The surface covered by the binder lay across two helices and the adjoining loops of the transcription elongation factor GreA, from the Parcubacteria group. It offered a strip of leucines and isoleucines bordered by charged side chains. The binder, a 73-residue miniprotein, met it with its first and third helices.

Target sequence: MGNQYFSKEGLEKLKEELQHRTDVLRPEIAQRIKEAKEQGDLTENAEFDAAKEAQSMNEGRIEGIRKILESAVIIKEGGAKHNIVGIGCTVEVESSGKRKKFVIVGVTESDPSKGLISNESPIGKALLGRKKGDVIKVSTPKGEMEYKIIDIK

Starting binder sequence: GEMSEEEEEKEIRSLILEVLMMLIVERIRKVKDPEKRRKYRKIARRIKRALKRNASIETIKAAQALLRELRKQ

Computed backbone of the complex, before any changes:
Amino acid sequence: MGNQYFSKEGLEKLKEELQHRTDVLRPEIAQRIKEAKEQGDLTENAEFDAAKEAQSMNEGRIEGIRKILESAVIIKEGGAKHNIVGIGCTVEVESSGKRKKFVIVGVTESDPSKGLISNESPIGKALLGRKKGDVIKVSTPKGEMEYKIIDIK
Amino acid sequence: GEMSEEEEEKEIRSLILEVLMMLIVERIRKVKDPEKRRKYRKIARRIKRALKRNASIETIKAAQALLRELRKQ
């Protein structure tokens, strides 16, 4: 939680995402909520519920970005140029002869089925700060897994 | 790739500060007390000026502290 590794590319993506969520999504979702409330009825309630859910998800991600940056104790550069896994990096690994890609993200953005892993998850923690060629062992629900880091982007 | 390691570190720090400043501005808008809001804007302007000169670790820590303080409001 204390040491954070940021790539230039990862930070640019965070900046773009924050701008989009703040400048585009937030006003759009607010308008959806307003319109749903003005129409009333059961159909309008369904859209109101969907818009409120979208609002919660959008605001949750903005808060997640804030927590990542506010709580960093030491800010260090990560990424392909420095051969160090950091938040925002895409990491290619090999396990049991198969290659997989993970993107290291904050907790609120994780979706392991899509390869978006949290910096606080067992595999995310094990990958952070590592470099190309490193071999790590991670306890997963399927048992102990060994990963070799092939590439960092 | 042609940038020195020192120059790239400065770019990274500058990007971090840019995102922190975006978050700070958002939080200041939500401060209801006008006197506190003006006070926080003054502090934010000092940090923004420091960012233009040199995105130091000390400047980043100041931005983080302001953001933490704004959460209490």

Every structure and every effect on binding described here came from computation, not from experiment. Each mutant was made from the running best, initially the starting design, and compared with it.

## Mutant 1: M22L and I28T

Binder Met22 rested on target Leu18 and Gln19, while binder Ile28 had no lasting partner on the target. Bearing M22L and I28T, the binder was predicted to bind about as strongly as before, and the running best stood. Leu22 touched the same residues, suggesting that either nonpolar side chain could cover this patch.

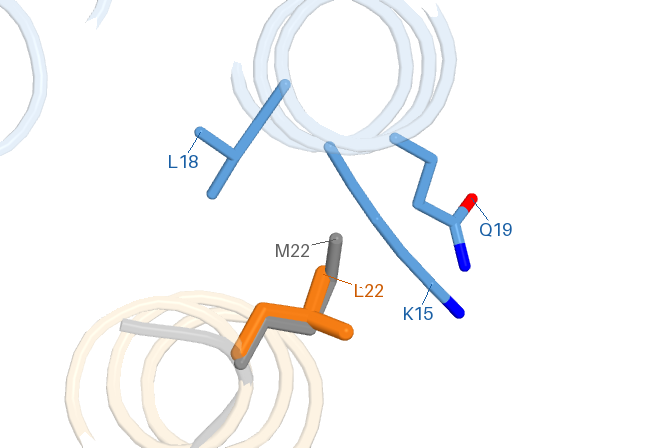
M22L beside target Lys15, Leu18 and Gln19, with the old side chain gray, the new one orange and target residues blue. In every panel, a dashed line is a polar contact in that particular model; the text counts only contacts that most of the models share.

## Mutant 2: I12E and V19I

Binder Ile12 lay against target Lys8, Leu11 and Glu77, and binder Val19 against target Lys15 and Leu69. The predicted consequence for complex formation was a loss, and the pair was dropped. Glu12 no longer reached target Glu77, while Ile19 added target Leu11. A carboxylate beside a leucine and near another acid may have been costly, though neither change was tested alone.

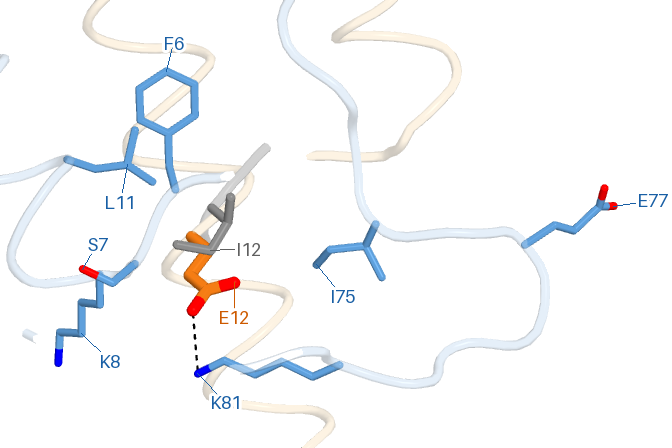
I12E among target Phe6, Lys8, Leu11 and Glu77.

## Mutant 3: L23M and E26Q

Binder Leu23 touched target Leu18 and Arg66, and binder Glu26 formed a salt bridge with target Arg26. Predicted binding after these changes deteriorated sharply, leaving no reliable placement of the binder. Glutamine removed the bridging charge, and flexible methionine may have fitted less snugly than leucine.

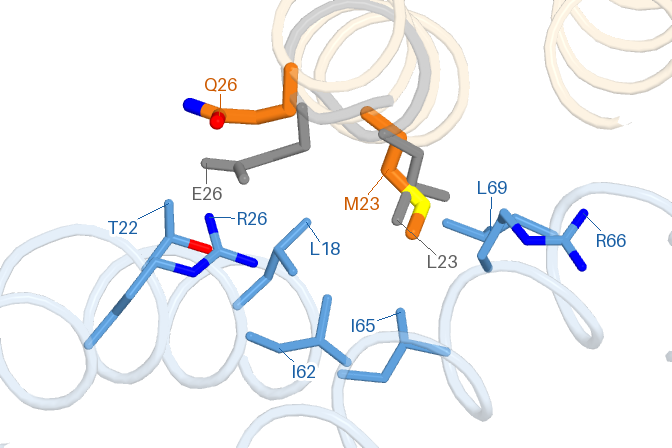
L23M and E26Q with target Leu18, Arg26 and Arg66.

## Mutant 4: E26M and I60L

Binder Glu26 paired with target Arg26, while Ile60, on the binder's third helix, leaned on target Ile75. With E26M and I60L, the binder was expected to bind far less strongly. Its position became uncertain. Losing the acid again offered a plausible explanation, but the reshaped residue 60 could have contributed.

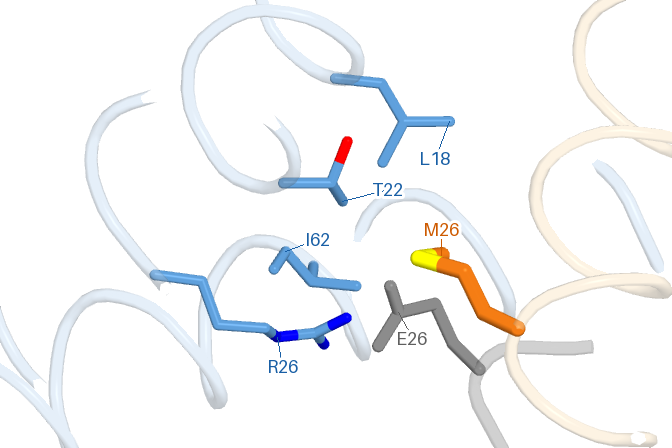
E26M near target Thr22, Arg26 and Ile62.

## Mutant 5: L20V and L23A

Binder Leu20 covered target Leu69, and binder Leu23 met target Leu18 and Arg66. The computed result was a large loss in binding, with no dependable model of the complex. Shortening both leucines probably left the middle of the nonpolar strip poorly filled.

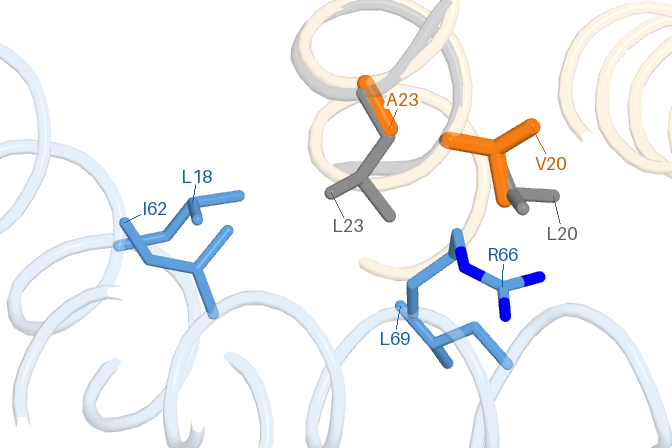
L20V and L23A, laid onto the earlier design's pose, with target Leu18, Ile62, Arg66 and Leu69.

## Mutant 6: V19E and E26D

Binder Val19 sat against target Lys15 and Leu69, and binder Glu26 bridged to target Arg26. Modelled binding fell steeply after these changes, and no trustworthy contacts emerged. E26D preserved a charge, whereas V19E introduced one into a largely nonpolar site. Stripping water from that new acid seemed the likelier penalty.

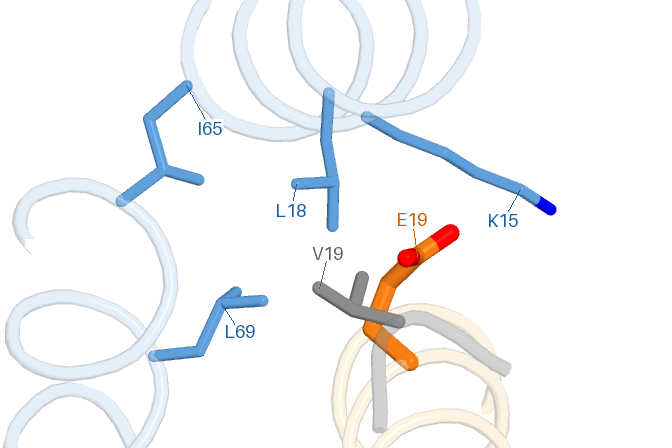
V19E facing target Lys15, Leu18, Ile65 and Leu69.

## Mutant 7: E8F and R71L

Binder Glu8 and Arg71 formed salt bridges with target Lys81 and Glu70, respectively, although each also lay near a like charge. Carrying E8F and R71L, the binder was predicted to bind less strongly. Phe8 only grazed target Lys8, and Leu71 settled against target Arg66. The new nonpolar contacts apparently did not repay the lost bridges.

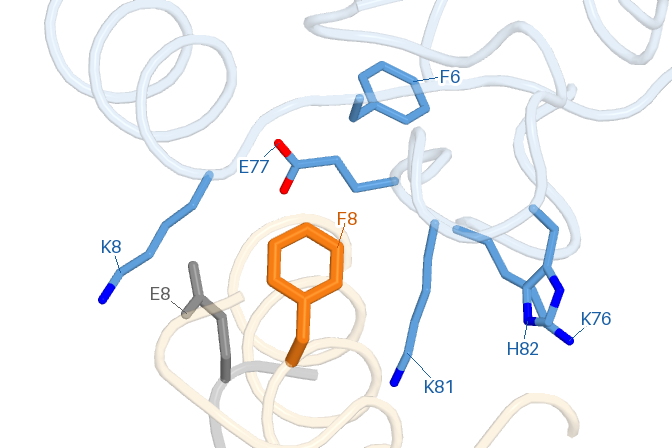
E8F with target Lys8, Glu77 and Lys81.

## Mutant 8: E8D and L15Y

Binder Glu8 paired with target Lys81, and binder Leu15 nestled among target Lys8, Leu11 and Glu12. The predicted effect on complex formation was a large loss, and the binder could not be placed with confidence. Tyrosine may have crowded the target helix, while the shorter acid may have fallen short of its partner.

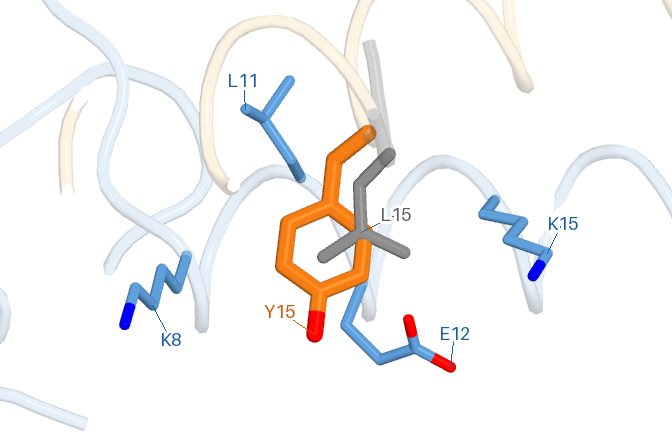
L15Y against target Lys8, Leu11, Glu12 and Lys15.

## Mutant 9: M3Y and L15H

Met3, in a binder loop, only brushed target Lys81, whereas binder Leu15 was seated on target Lys8, Leu11 and Glu12. Computed binding after these changes deteriorated greatly, again without a convincing arrangement. A polar ring seemed a poor substitute for leucine, although an effect of M3Y could not be excluded. The starting design remained the running best.

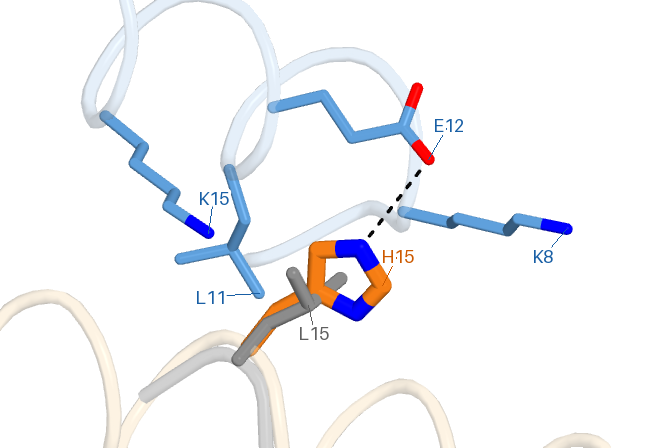
L15H against target Lys8, Leu11, Glu12 and Lys15.

## Mutant 10: E26D and L70V

Binder Glu26 lay along target Arg26 and paired with its charge, while binder Leu70 made no persistent target contact. Bearing E26D and L70V, the binder was predicted to bind more strongly and became the running best.

Asp26 kept the salt bridge without the packing. Binder Ile16 traded target Ile75 for Phe6, and binder Leu23 and Leu67 gained target Ile65 and Glu70, respectively, although the backbone of binder Arg68 lost its hydrogen bond to that glutamate. Either change might have let the helices settle differently. The tolerance of aspartate here also strengthened the suspicion against V19E in mutant 6.

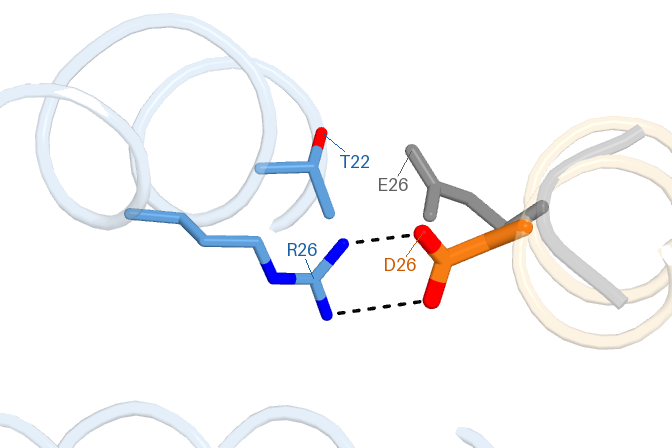
E26D beside target Thr22 and Arg26.

## Mutant 11: E5N and L20Y

In the new running best, binder Glu5 skimmed target Lys81 and binder Leu20 covered target Leu69. The modelled consequence of changing both was a large loss in binding. Asn5 had no stable target contact. Tyr20 still met target Leu69, but binder Gln64 lost its hydrogen bond to that residue's backbone, suggesting that the ring disturbed the third helix's approach.

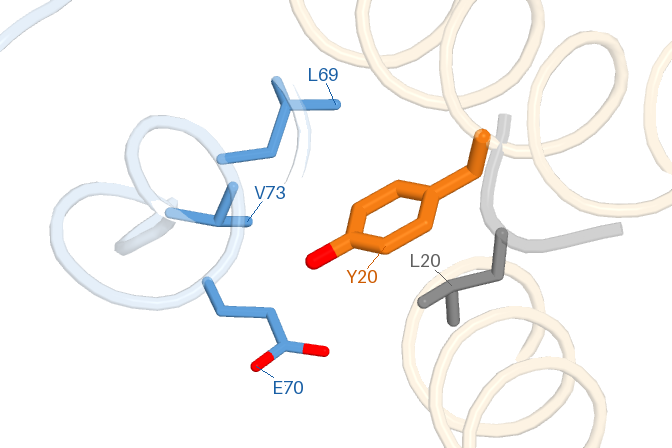
L20Y near target Leu69, Glu70 and Val73.

## Mutant 12: E8I and L23V

Binder Glu8 touched target Lys81, and binder Leu23 now reached target Leu18, Ile65, Arg66 and Leu69. Predicted binding after these changes weakened greatly. Ile8 found no steady partner, and Val23 retained only target Arg66. Valine was probably too short to reach the nonpolar floor of this site.

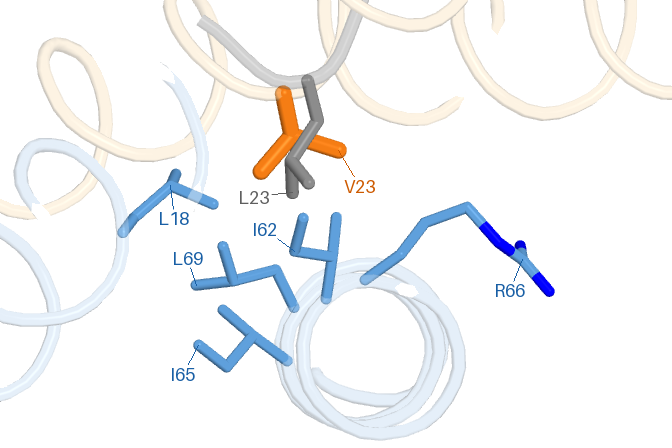
L23V among target Leu18, Ile65, Arg66 and Leu69.

## Mutant 13: L20F and R68E

Binder Leu20 contacted target Leu69, while binder Arg68 lay against target Glu70 and hydrogen-bonded to its backbone. With L20F and R68E, the binder was expected to bind much less strongly. Phe20 touched both target residues, but Glu68 disengaged, and binder Gln64 again lost its bond to target Leu69. Aromatic bulk and an acid placed near target Glu70 were both plausible causes.

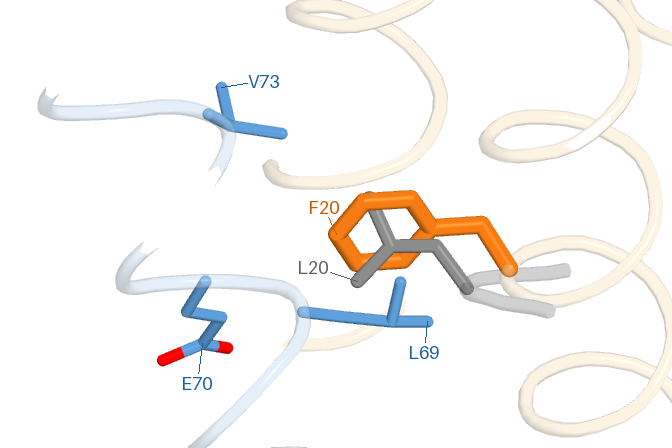
L20F near target Leu69, Glu70 and Val73.

## Mutant 14: E9D and L15Y

Binder Glu9 scarcely reached target Gly79, and binder Leu15 rested on target Lys8, Leu11 and Glu12. For complex formation, the pair brought a large predicted loss. Yet Asp9 gained a salt bridge with target Lys76, and Tyr15 kept leucine's partners while adding a hydrogen bond to target Glu12. These contacts did not explain the result, though it echoed the earlier mutants with rings at position 15.

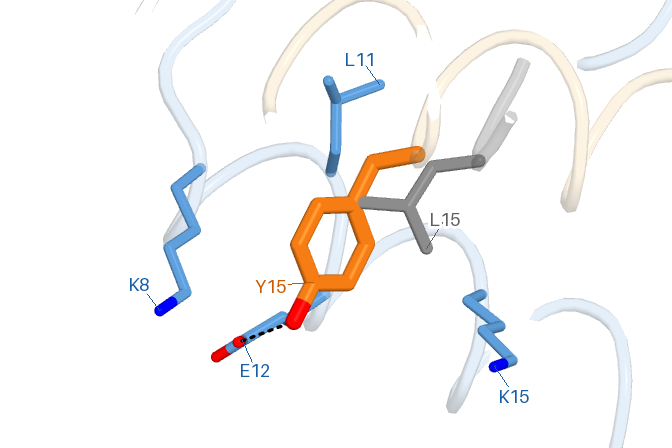
L15Y with target Lys8, Leu11, Glu12 and Lys15.

## Mutant 15: V19I and T59L

Binder Val19 touched target Lys15 and Leu69, while binder Thr59 had no regular target contact. Predicted binding after these changes improved, and both joined the running best. Ile19 extended to target Leu11, and Leu59 stayed out of contact. The extra carbon at position 19 probably filled the strip better, but leucine may also have steadied the third helix. In hindsight, I12E looked the likelier liability in mutant 2.

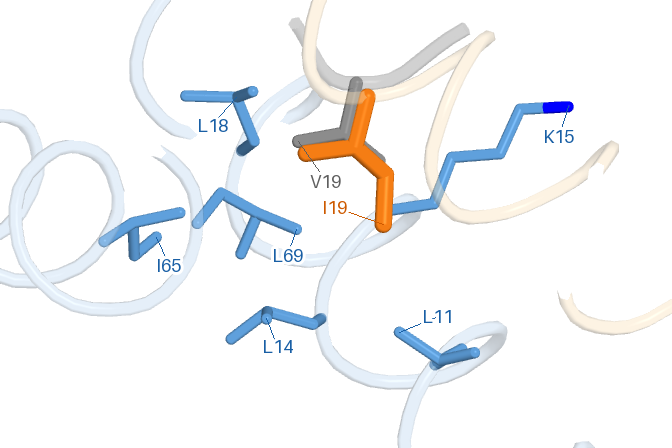
V19I among target Leu11, Lys15, Leu18 and Leu69.

## Mutant 16: I12T and I60V

Binder Ile12 met target Lys8 and Leu11, and binder Ile60 now leaned on target Ile74. Bearing I12T and I60V, the binder was computed to bind less strongly. Thr12 only brushed target Phe6 and Leu11, and Val60 lost contact. Both smaller side chains apparently gave up useful nonpolar packing.

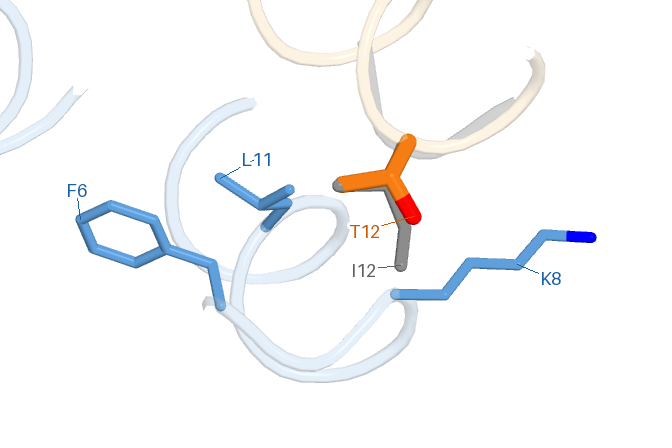
I12T beside target Phe6, Lys8 and Leu11.

## Mutant 17: M22L and Q64R

Binder Met22 spanned target Lys15, Leu18 and Gln19, while binder Gln64 hydrogen-bonded to the backbone of target Leu69 and Ala72. The predicted consequence was a loss in binding. Leu22 gave up target Lys15, and Arg64 lost the backbone bonds, merely grazing target Val73. Since M22L had been tolerated in mutant 1, the missing hydrogen bonds seemed the likelier cause.

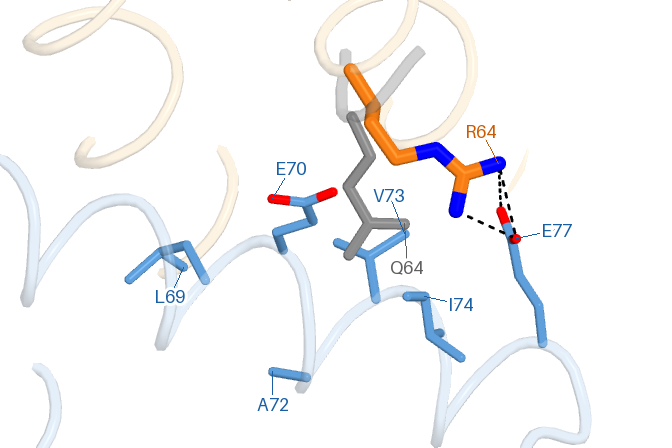
Q64R with target Leu69, Glu70, Ala72 and Val73.

## The best design and what the target favored

The overall best was mutant 15, which carried V19I, E26D, T59L and L70V. It was predicted to bind far better than the starting design, through a confidently modelled interface.

Final binder sequence: GEMSEEEEEKEIRSLILEILMMLIVDRIRKVKDPEKRRKYRKIARRIKRALKRNASIELIKAAQALLREVRKQ

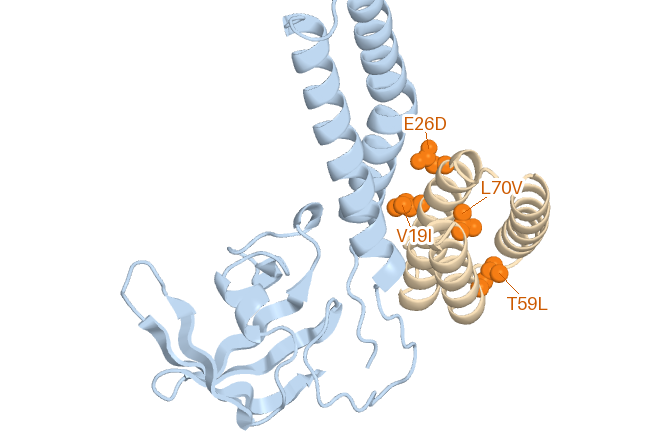
The whole final complex, with the target pale blue, the binder pale orange and the side chains that differ from the start as orange spheres.

The predictions favored an aliphatic face on the binder's first helix, with Ile12, Leu15, Ile16, Ile19, Leu20 and Leu23 covering the strip around target Leu11, Leu18 and Leu69. Binder position 22 appeared to accept methionine or leucine. On the third helix, they favored keeping Ile60 against target Ile74, Gln64 bonded to the target backbone, and Arg68 and Arg71 beside target Glu70.

At the rim, the preferred design paired an acid at binder position 26, here aspartate, with target Arg26. Binder Glu9, Glu11 and Glu18 likewise met target Lys76, Lys8 and Lys15, respectively.

Because changes came in pairs, the preference at any one position remained an inference. Within that limit, the predictions argued against rings at binder positions 15 and 20, acids at 12 and 19, smaller side chains at 12, 23 and 60, a neutral residue at 26, and arginine in place of glutamine at 64.